# An antibody Fv against an Actinomycetes anti-sigma factor antagonist

Hydrophobic side chains lie among charged and polar groups at this site on an Actinomycetes anti-sigma factor antagonist. A binder must cover the nonpolar surface while compensating for the water it strips from the rest. All structures and binding effects described here are computed, and none has been tested experimentally.

Target sequence: MYHDELTFSVRERRVGDTIVVELRGELDLFATPRLSARLDALTVQPRPALVLDLRQLAFMDCGALTALCRVRARTAARGGRLYVVTNRRHILRLLQVTRLLRAFDVFSDLPSALARAASASDTPTQADQGAIA

Starting Fv: VH: EVQLVQSGAEVKKPGSSVKVSCKASGYSFLAYKIHWVRQAPGQGLEWIGEIDPRDDKTNYNQKFKDRATLTVDKSTSTAYMELSSLRSEDTAVYYCARQPAGQILPFPLNIWGQGTLVTVSS VL: DIQMTQSPSSVSASVGDRVTITCKASQGIDDELAWYQQKPGKSPKLLIYAGDSLQSGVPSRFSDSGSGTDFTLTISSLQPEDFATYFCQQYKSSPRTFGGGTKVEIK

Here is the predicted structure of the unmutated complex.
């Protein structure tokens, strides 16, 4: 398989009621408007359920955090759920120093995030959502 | 309704073993770790250990690691704590509690079972 | 192991009083501390964690403050249902450890 690891790309797939958005390559200021447009489209429905899979993202700058904060705000406003998947030190460090690590529900692996998304869909409770958020 | 329902009270002789069950309902069992905490009568709380139902990975308080065994049965959404070589000092209420699994940040115990009294007497 | 020292061990108070409970860790735990309430014969309930994250359904009269090693739970106006024992717990490192508890009693 030949690929350009620096080219930013987005792939979407549905898993149950949850949409998994996989980001690859470098997410910089120039890629941010494209990402935001895709995420806006995915959050027009009530109660959107998204998993942002950043495990294949090679790089993310501070400008790109704007897109993440935007989708978080849109999801919250519509009573939805947003989960972030990453185990990359650089991305975790960026979230930590910008004080956003606690602002997102961050998982180290996709199966864990999907299990949480399924739990919220099957048995939605205020206690479960409130305790974790 | 999210619940952790534990097995009933037990009376045990010194030197025997006890196995307490904790059945989860109302949520995805794999989404949360199960912790075990005990409380001797009139005493504080003592952490025994945790188990992640996704991979059966356990982490024990060193005090208990030679006597405690944590397991899960994914098909019944049930966690188990077995404590061997019981002594009178092991008389306590044993609680299971859950914590979100797989999260980067650590998280407290947000839902607790009702507790199981284990009495060890000669 | 991180030792959690909780004080006072008991408080006598009246309805409407402001109650303050302190918890000190033997080493830094950032903001990874939780407070639990336990009524007699019942299991502990999570009240508040990570500085000011209230568990769902917990009244706003409960607040906490602090970071690092020194933490405080405050009940701004004590209600009859608040008479209970309160425990702090650090969840930064294994083993998770609890304070010795503070019993809040009717004066």
């Amino acid at each position: 398989m030949y690929h350009d690891e620096l080219t930013f790309s987005v792939r979407e797939r549905r898993v149950g009621d949850t949409i998994v958005v996989e980001l690859r390559g470098e997410l910089d200021l120039f890629a941010t408007p494209r990402l935001s447009a895709r995420l806006d489209a995915l959050t027009v429905q009530p109660r959107p359920a998204l998993v942002l899979d950043l495990r294949q993202l090679a790089f993310m700058d501070c400008g790109a955090l704007t897109a993440l904060c935007r989708v978080r705000a849109r999801t919250a406003a519509r009573g939805g759920r947003l989960y972030v998947v990453t185990n990359r030190r650089h991305i975790l460090r960026l979230l930590q120093v910008t004080r956003l690590l606690r602002a997102f529900d961050v998982f180290s692996d996709l199966p864990s995030a999907l299990a949480r998304a399924a739990s919220a869909s099957d048995t939605p409770t205020q206690a479960d959502q409130g305790a974790i958020a | 309704e999210v619940q952790l329902v534990q097995s009933g009270a037990e009376v045990k002789k010194p030197g025997s073993s006890v196995k307490v069950s904790c059945k989860a309902s109302g949520y995805s069992f794999l989404a949360y770790k199960i912790h075990w905490v005990r409380q001797a009568p009139g005493q504080g709380l003592e952490w025994i250990g945790e188990i992640d139902p996704r991979d059966d990975k356990t982490n024990y308080n060193q005090k208990f690691k030679d006597r405690a065994t944590l397991t899960v049965d994914k098909s019944t959404s049930t966690a188990y704590m077995e404590l061997s070589s019981l002594r009178s000092e092991d008389t306590a209420v044993y609680y299971c509690a859950r914590q979100p699994a797989g999260q980067i940040l650590p998280f407290p115990l947000n839902i607790w079972g009702q507790g199981t009294l284990v009495t060890v007497s000669s | 192991d991180i030792q959690m020292t909780q004080s006072p061990s008991s408080v006598s108070a009246s309805v409407g009083d402001r109650v303050t409970i302190t918890c000190k860790a033997s080493q830094g735990i950032d903001d990874e501390l939780a407070w639990y309430q336990q009524k007699p014969g019942k299991s502990p309930k999570l009240l508040i964690y990570a500085g000011d994250s209230l568990q769902s359904g917990v009244p706003s009269r409960f607040s906490d403050s602090g970071s690092g090693t020194d933490f405080t739970l405050t009940i701004s106006s004590l209600q009859p249902e608040d008479f209970a024992t309160y425990f702090c717990q650090q969840y930064k490192s294994s083993p998770r450890t609890f304070g010795g508890g503070t019993k809040v009693e009717i004066k």

HC and LC mark the binder's heavy and light chains, and residues without either label belong to the target. Numbering is sequential along each chain. Each variant is built on and compared with the current lead, initially the starting Fv.

## CDR-H1, CDR-H2 and the surrounding rim

HC p.Ser28Leu/LC p.Ser56His is predicted to be strongly destabilizing for binding. HC Ser28 in CDR-H1 rests against Ser119 and hydrogen-bonds to it through the backbone, while LC Ser56 only grazes the target's C-terminal tail. The variant cannot be placed reliably, so its new contacts are unknown.

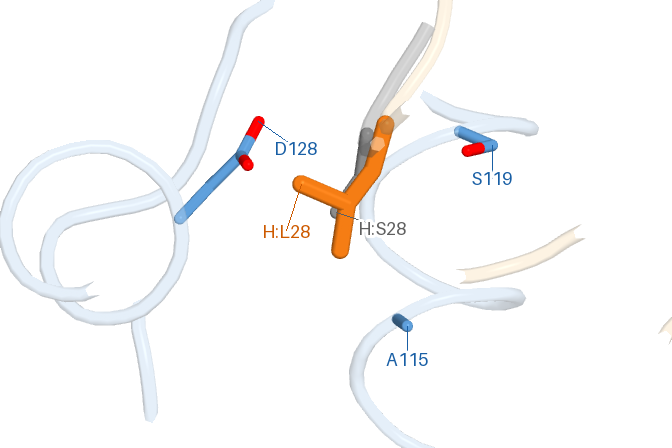
HC p.Ser28Leu is shown with the old side chain gray, the new one orange, and target Ala115, Ser119 and Asp128 blue. The close-ups each come from a single predicted structure, whose polar contacts are dashed; the text follows the consensus of the predictions, so the two can differ.

The HC p.Ser28Thr/HC p.Arg54Tyr variant is expected to bind far less tightly than the current lead. HC Arg54 in CDR-H2 forms a salt bridge with Asp109 and a hydrogen bond with Ser112. Tyrosine lacks the charge, a plausible cost, although no dependable complex emerges.

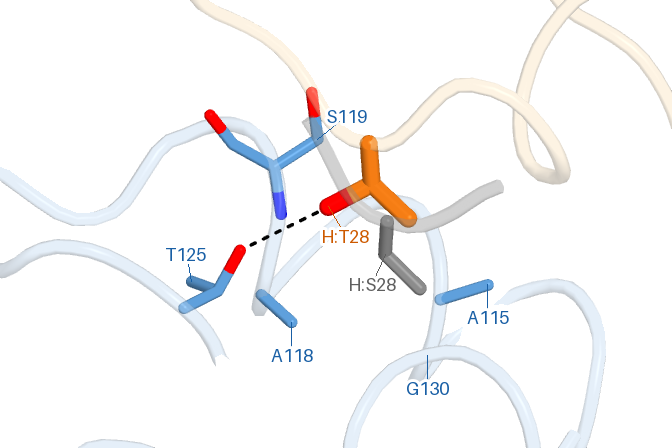
HC p.Ser28Thr appears with target Ala115, Ala118 and Ser119.

HC p.Pro100Glu/LC p.Gln55His is modeled as a large regression. HC Pro100 in CDR-H3 lies against Arg116, and LC Gln55 brushes Ala131. Glutamate could in principle pair with arginine, but the binding mode becomes uncertain, perhaps because proline shapes the loop.

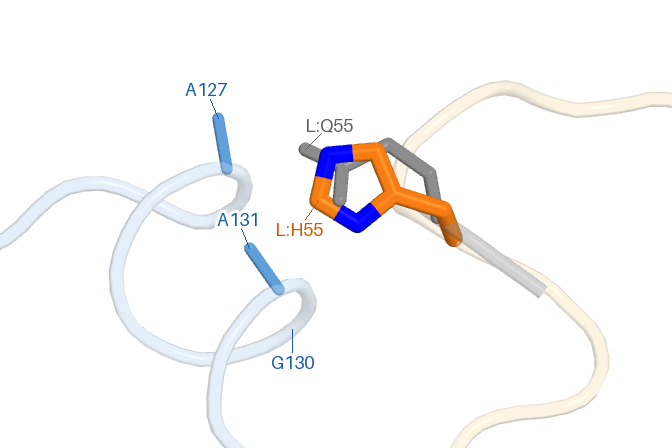
LC p.Gln55His is overlaid on the earlier pose, with target Ala127, Gly130 and Ala131.

For HC p.Tyr32Phe/LC p.Leu54Trp, the computed verdict is destabilizing. HC Tyr32 lightly touches Arg116, Ser119 and Asp128, whereas LC Leu54 has no persistent partner. Either the lost hydroxyl or the added bulk could matter, and the variant's contacts are unresolved.

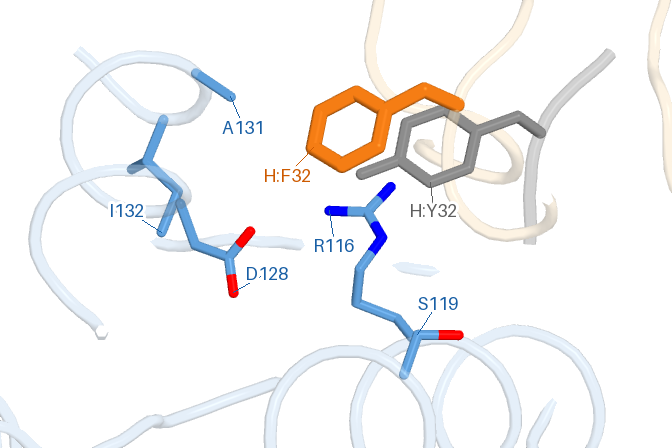
HC p.Tyr32Phe appears with target Arg116, Ser119 and Asp128.

HC p.Arg54Asn/HC p.Pro100Asn is predicted to bind much more weakly. The pair removes both the charge facing Asp109 and the ring against Arg116, and no clear pose results. Neutral, polar asparagine probably reproduces neither role.

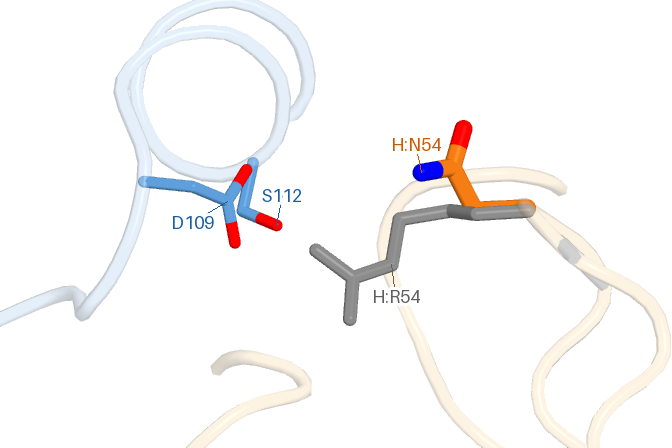
HC p.Arg54Asn is overlaid on the earlier pose, with target Asp109 and Ser112.

## CDR-H3 and the adjoining light chain

HC p.Ser28Leu/HC p.Ile104Leu is a large computed step back. HC Ile104 nestles among Leu92, Val106, Phe107 and Ser108, sharing a main-chain hydrogen bond with Val106. Leucine lacks the β-branching that suits an extended backbone, but the complex is ill-defined, and the CDR-H1 mutation has already appeared in a poor variant.

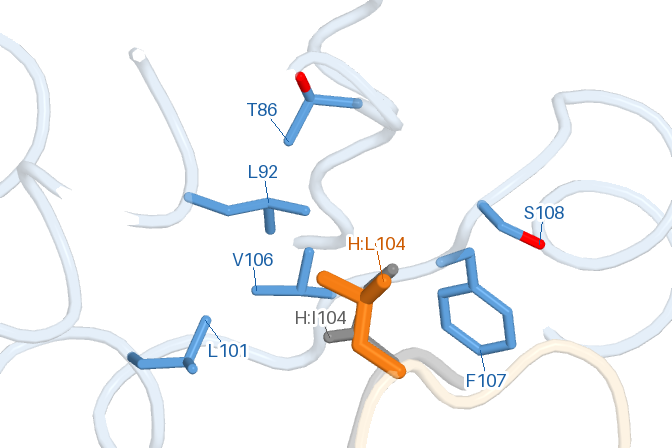
HC p.Ile104Leu is overlaid on the earlier pose, with target Leu92, Val106 and Phe107.

HC p.Leu105Phe/HC p.Phe107Met is modeled as destabilizing for binding. HC Leu105 leans on Leu101 and Arg102, while HC Phe107 makes no lasting target contact. A rigid ring may fit this helical surface less well than leucine, though the variant's placement is too doubtful to tell.

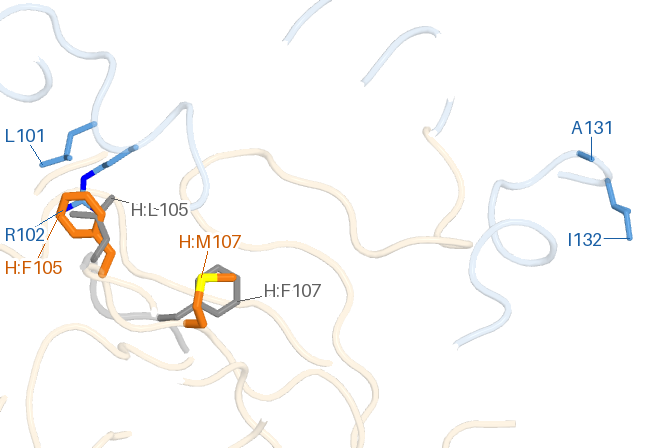
HC p.Leu105Phe/HC p.Phe107Met appears with target Leu101, Arg102, Ala131 and Ile132.

HC p.Ala31Ser/HC p.Gln103Met is expected to bind far less tightly. HC Ala31 touches Ala115, and HC Gln103 lies against target Phe107 while hydrogen-bonding to Arg116. Serine adds polarity to a small nonpolar contact, and methionine gives up the amide. Without a trustworthy pose, neither can be singled out.

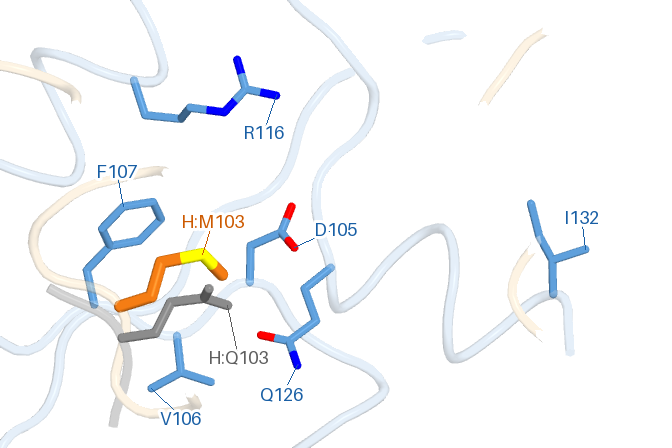
HC p.Gln103Met appears with target Asp105, Phe107 and Arg116.

LC p.Tyr49Met/LC p.Leu54Asn is a large predicted regression. Neither LC Tyr49 in the framework nor LC Leu54 in CDR-L2 steadily engages the target, and the variant has no settled pose. The contacts do not explain the loss.

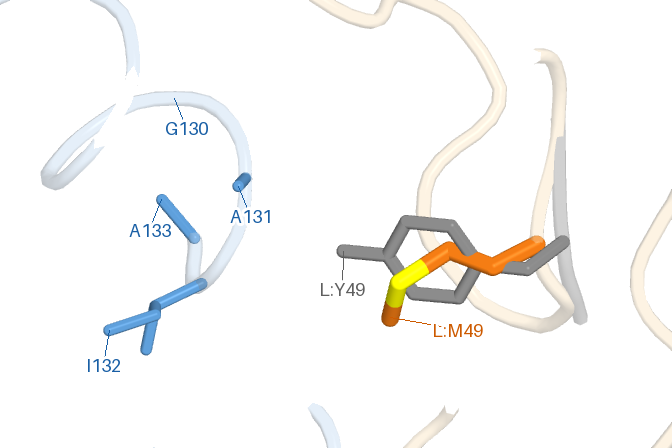
LC p.Tyr49Met is overlaid on the earlier pose, with target Gly130 through Ala133.

For HC p.Gly102Pro/HC p.Asn110Leu, the computed verdict is strongly destabilizing. The backbone of HC Gly102 hydrogen-bonds with Ser108, including its main chain, while HC Asn110 merely skims Ala131. Proline has no amide hydrogen and restricts backbone angles, so it may disrupt that pairing. The new geometry is uncertain.

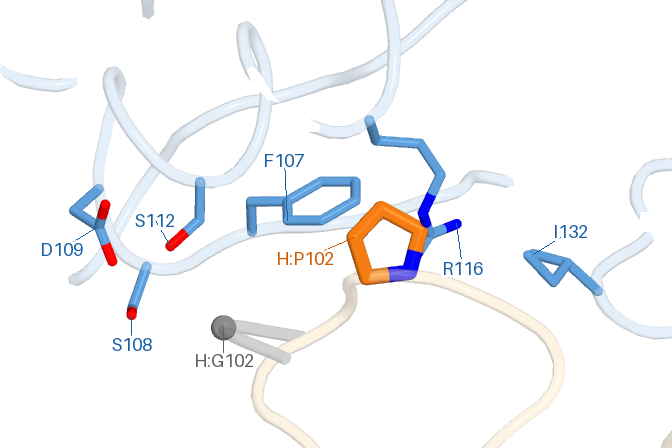
HC p.Gly102Pro is overlaid on the earlier pose, with target Phe107, Ser108 and Asp109.

HC p.Pro100Trp/HC p.Ile104Ser is predicted to bind much less tightly. Tryptophan adds bulk where proline meets Arg116, and serine withdraws hydrophobic surface from Leu92 and Val106. Either could explain why no convincing arrangement is found.

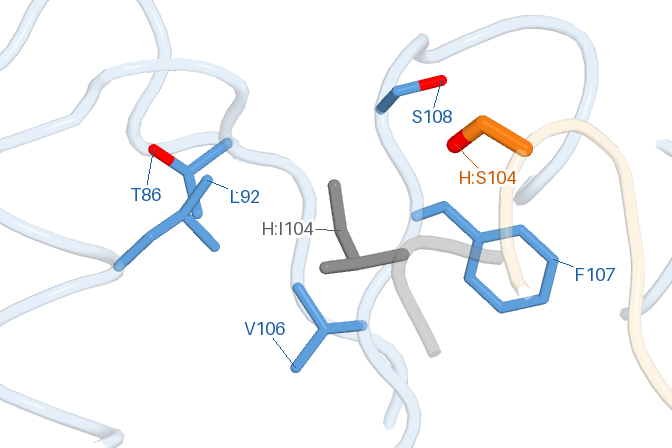
HC p.Ile104Ser is overlaid on the earlier pose, with target Leu92, Val106 and Phe107.

HC p.Arg98His/HC p.Gly102Ala is modeled as a major setback. HC Arg98 only just reaches Asp128, whereas HC Gly102 pairs with Ser108. The variant's contacts cannot be assigned, but together with the proline result, this suggests that even a methyl group at HC position 102 may be costly.

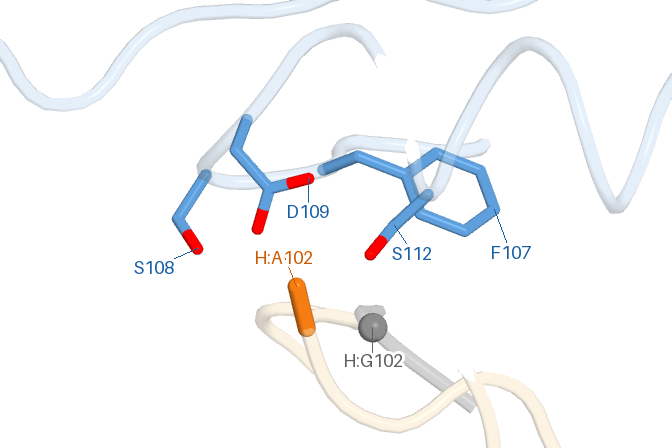
HC p.Gly102Ala appears with target Phe107, Ser108, Asp109 and Ser112.

HC p.Gln103Met/LC p.Asp30Ser is predicted to stabilize binding and becomes the current lead. HC Met103 loses the hydrogen bond to Arg116 but retains contact with target Phe107 and also reaches Asp105. Its flexible, nonpolar chain plausibly suits the aromatic ring. LC position 30 has no stable contact before or after, although it sheds a charge. Because the same methionine fares badly with HC p.Ala31Ser, the accompanying mutation appears to matter, and credit belongs to the pair.

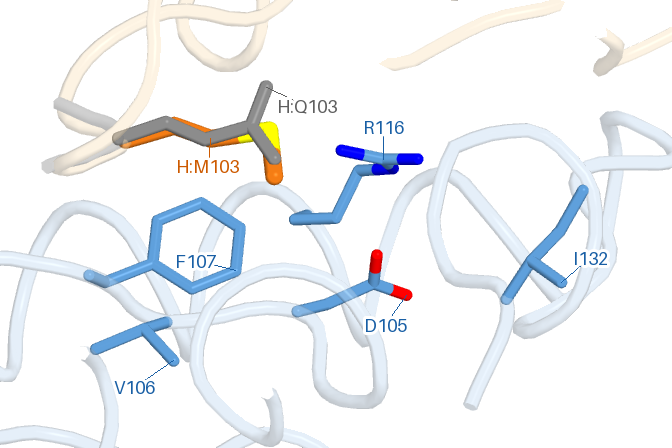
HC p.Gln103Met appears with target Asp105, Val106, Phe107 and Arg116.

## Across the heavy-chain loops

HC p.Pro53Ala/HC p.Asp55Thr is expected to bind far more tightly than the current lead, and both mutations are carried forward. These positions flank HC Arg54, and neither holds a target contact before or after. The pose shifts, however: HC Arg54 now meets Pro111, HC Ala31 reaches Arg116, and HC Ser28 hydrogen-bonds to the Ala115 backbone. The benefit is probably indirect, with the loss of a rigid ring, a negative charge or both letting CDR-H2 settle differently.

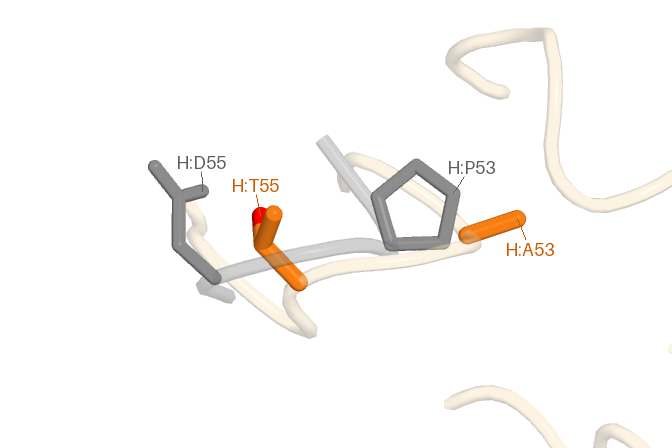
HC p.Pro53Ala/HC p.Asp55Thr is shown with no target residue close enough to draw.

HC p.Tyr27Thr/HC p.Leu105Phe is a large computed regression. Unlike the tyrosine, HC Thr27 makes a backbone hydrogen bond to Asp122, and HC Phe105 keeps the leucine's partners, Leu101 and Arg102, as the pose moves. These contacts do not account for the loss, although both variants with this phenylalanine fare poorly.

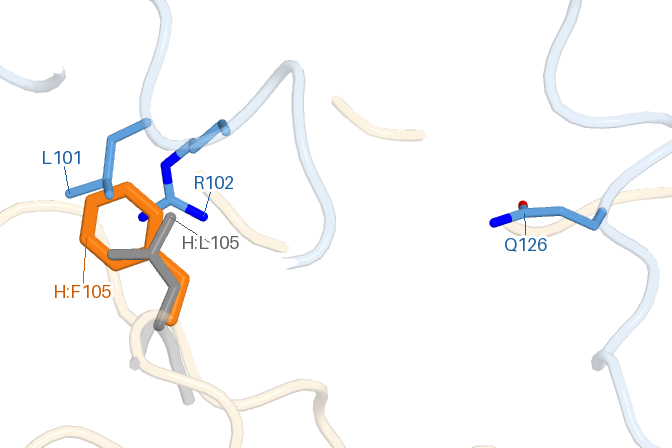
HC p.Leu105Phe appears with target Leu101, Arg102 and Gln126.

For HC p.Gly26Arg/LC p.Ser56Tyr, the predicted verdict is destabilizing. Neither position consistently touches the target in the current lead or the variant, so contacts offer no explanation. The larger side chains might alter CDR-H1 or CDR-L2.

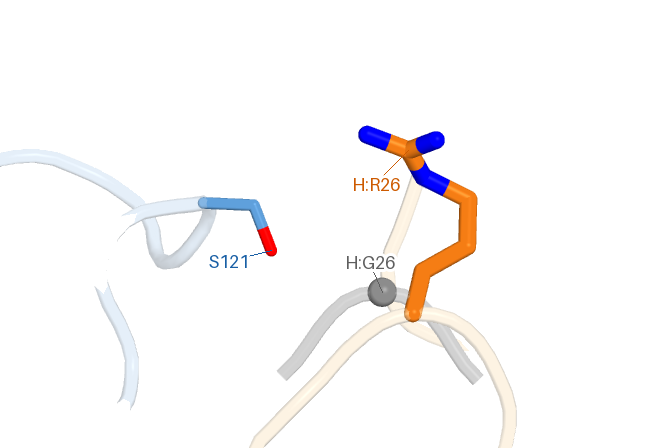
HC p.Gly26Arg appears with target Ser121.

HC p.Ser28Thr/HC p.Ile104Val is expected to bind about as tightly as the current lead, which is retained. HC Thr28 stays against Ser119, and the hydrogen bond moves from the Ala115 backbone to that of Ser119. HC Val104 keeps Leu92, Ser108 and the pairing with Val106, exchanging Leu101 for target Phe107. Preserving a small hydroxyl side chain and a β-branched hydrophobe may explain the tolerance.

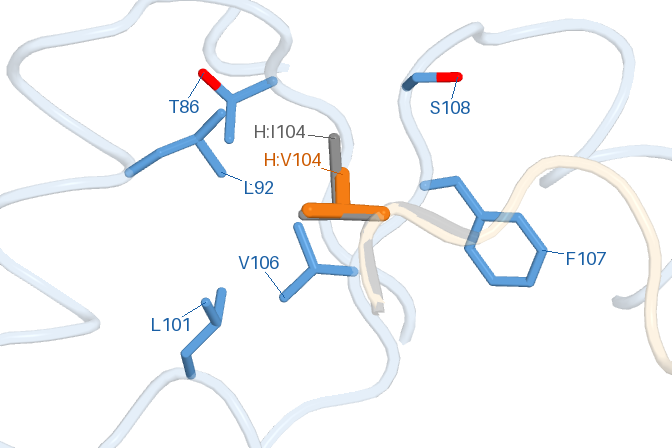
HC p.Ile104Val appears with target Leu92, Leu101, Val106 and Phe107.

## The whole interface

The best design carries HC p.Pro53Ala/HC p.Asp55Thr/HC p.Gln103Met/LC p.Asp30Ser. Its interface is modeled with confidence, and its predicted binding is far better than that of the starting Fv.

Final Fv: VH: EVQLVQSGAEVKKPGSSVKVSCKASGYSFLAYKIHWVRQAPGQGLEWIGEIDARTDKTNYNQKFKDRATLTVDKSTSTAYMELSSLRSEDTAVYYCARQPAGMILPFPLNIWGQGTLVTVSS VL: DIQMTQSPSSVSASVGDRVTITCKASQGISDELAWYQQKPGKSPKLLIYAGDSLQSGVPSRFSDSGSGTDFTLTISSLQPEDFATYFCQQYKSSPRTFGGGTKVEIK

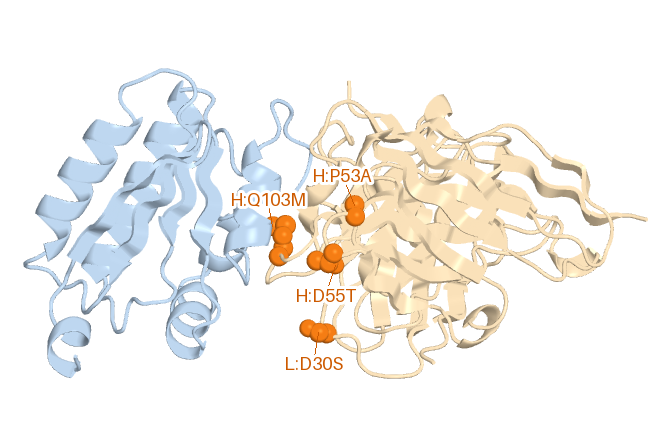
The final complex shows the target in pale blue, the binder in pale orange and the mutated side chains as orange spheres.

The predictions favor a CDR-H3 that pairs its backbone with target Ser108 and Val106, using glycine at HC 102 and isoleucine or valine at HC 104. Alongside, HC Met103 covers target Phe107, and HC Leu105 meets Leu101 and Arg102. Complementary charges complete this core, with HC Arg54 facing Asp109 and LC Asp31 facing Arg102. The surface from Ala115 to Ser119 suits serine or threonine at HC 28, alanine at HC 31, and HC Tyr32, which hydrogen-bonds to Arg116. Alanine and threonine flanking HC Arg54 are favored together, despite making no steady contact themselves.

Because every mutation comes paired, single-position advice remains an inference. The models disfavor replacing HC Arg54, HC Pro100 or HC Gly102, and they argue against leucine at HC 28, leucine or serine at HC 104, and phenylalanine at HC 105.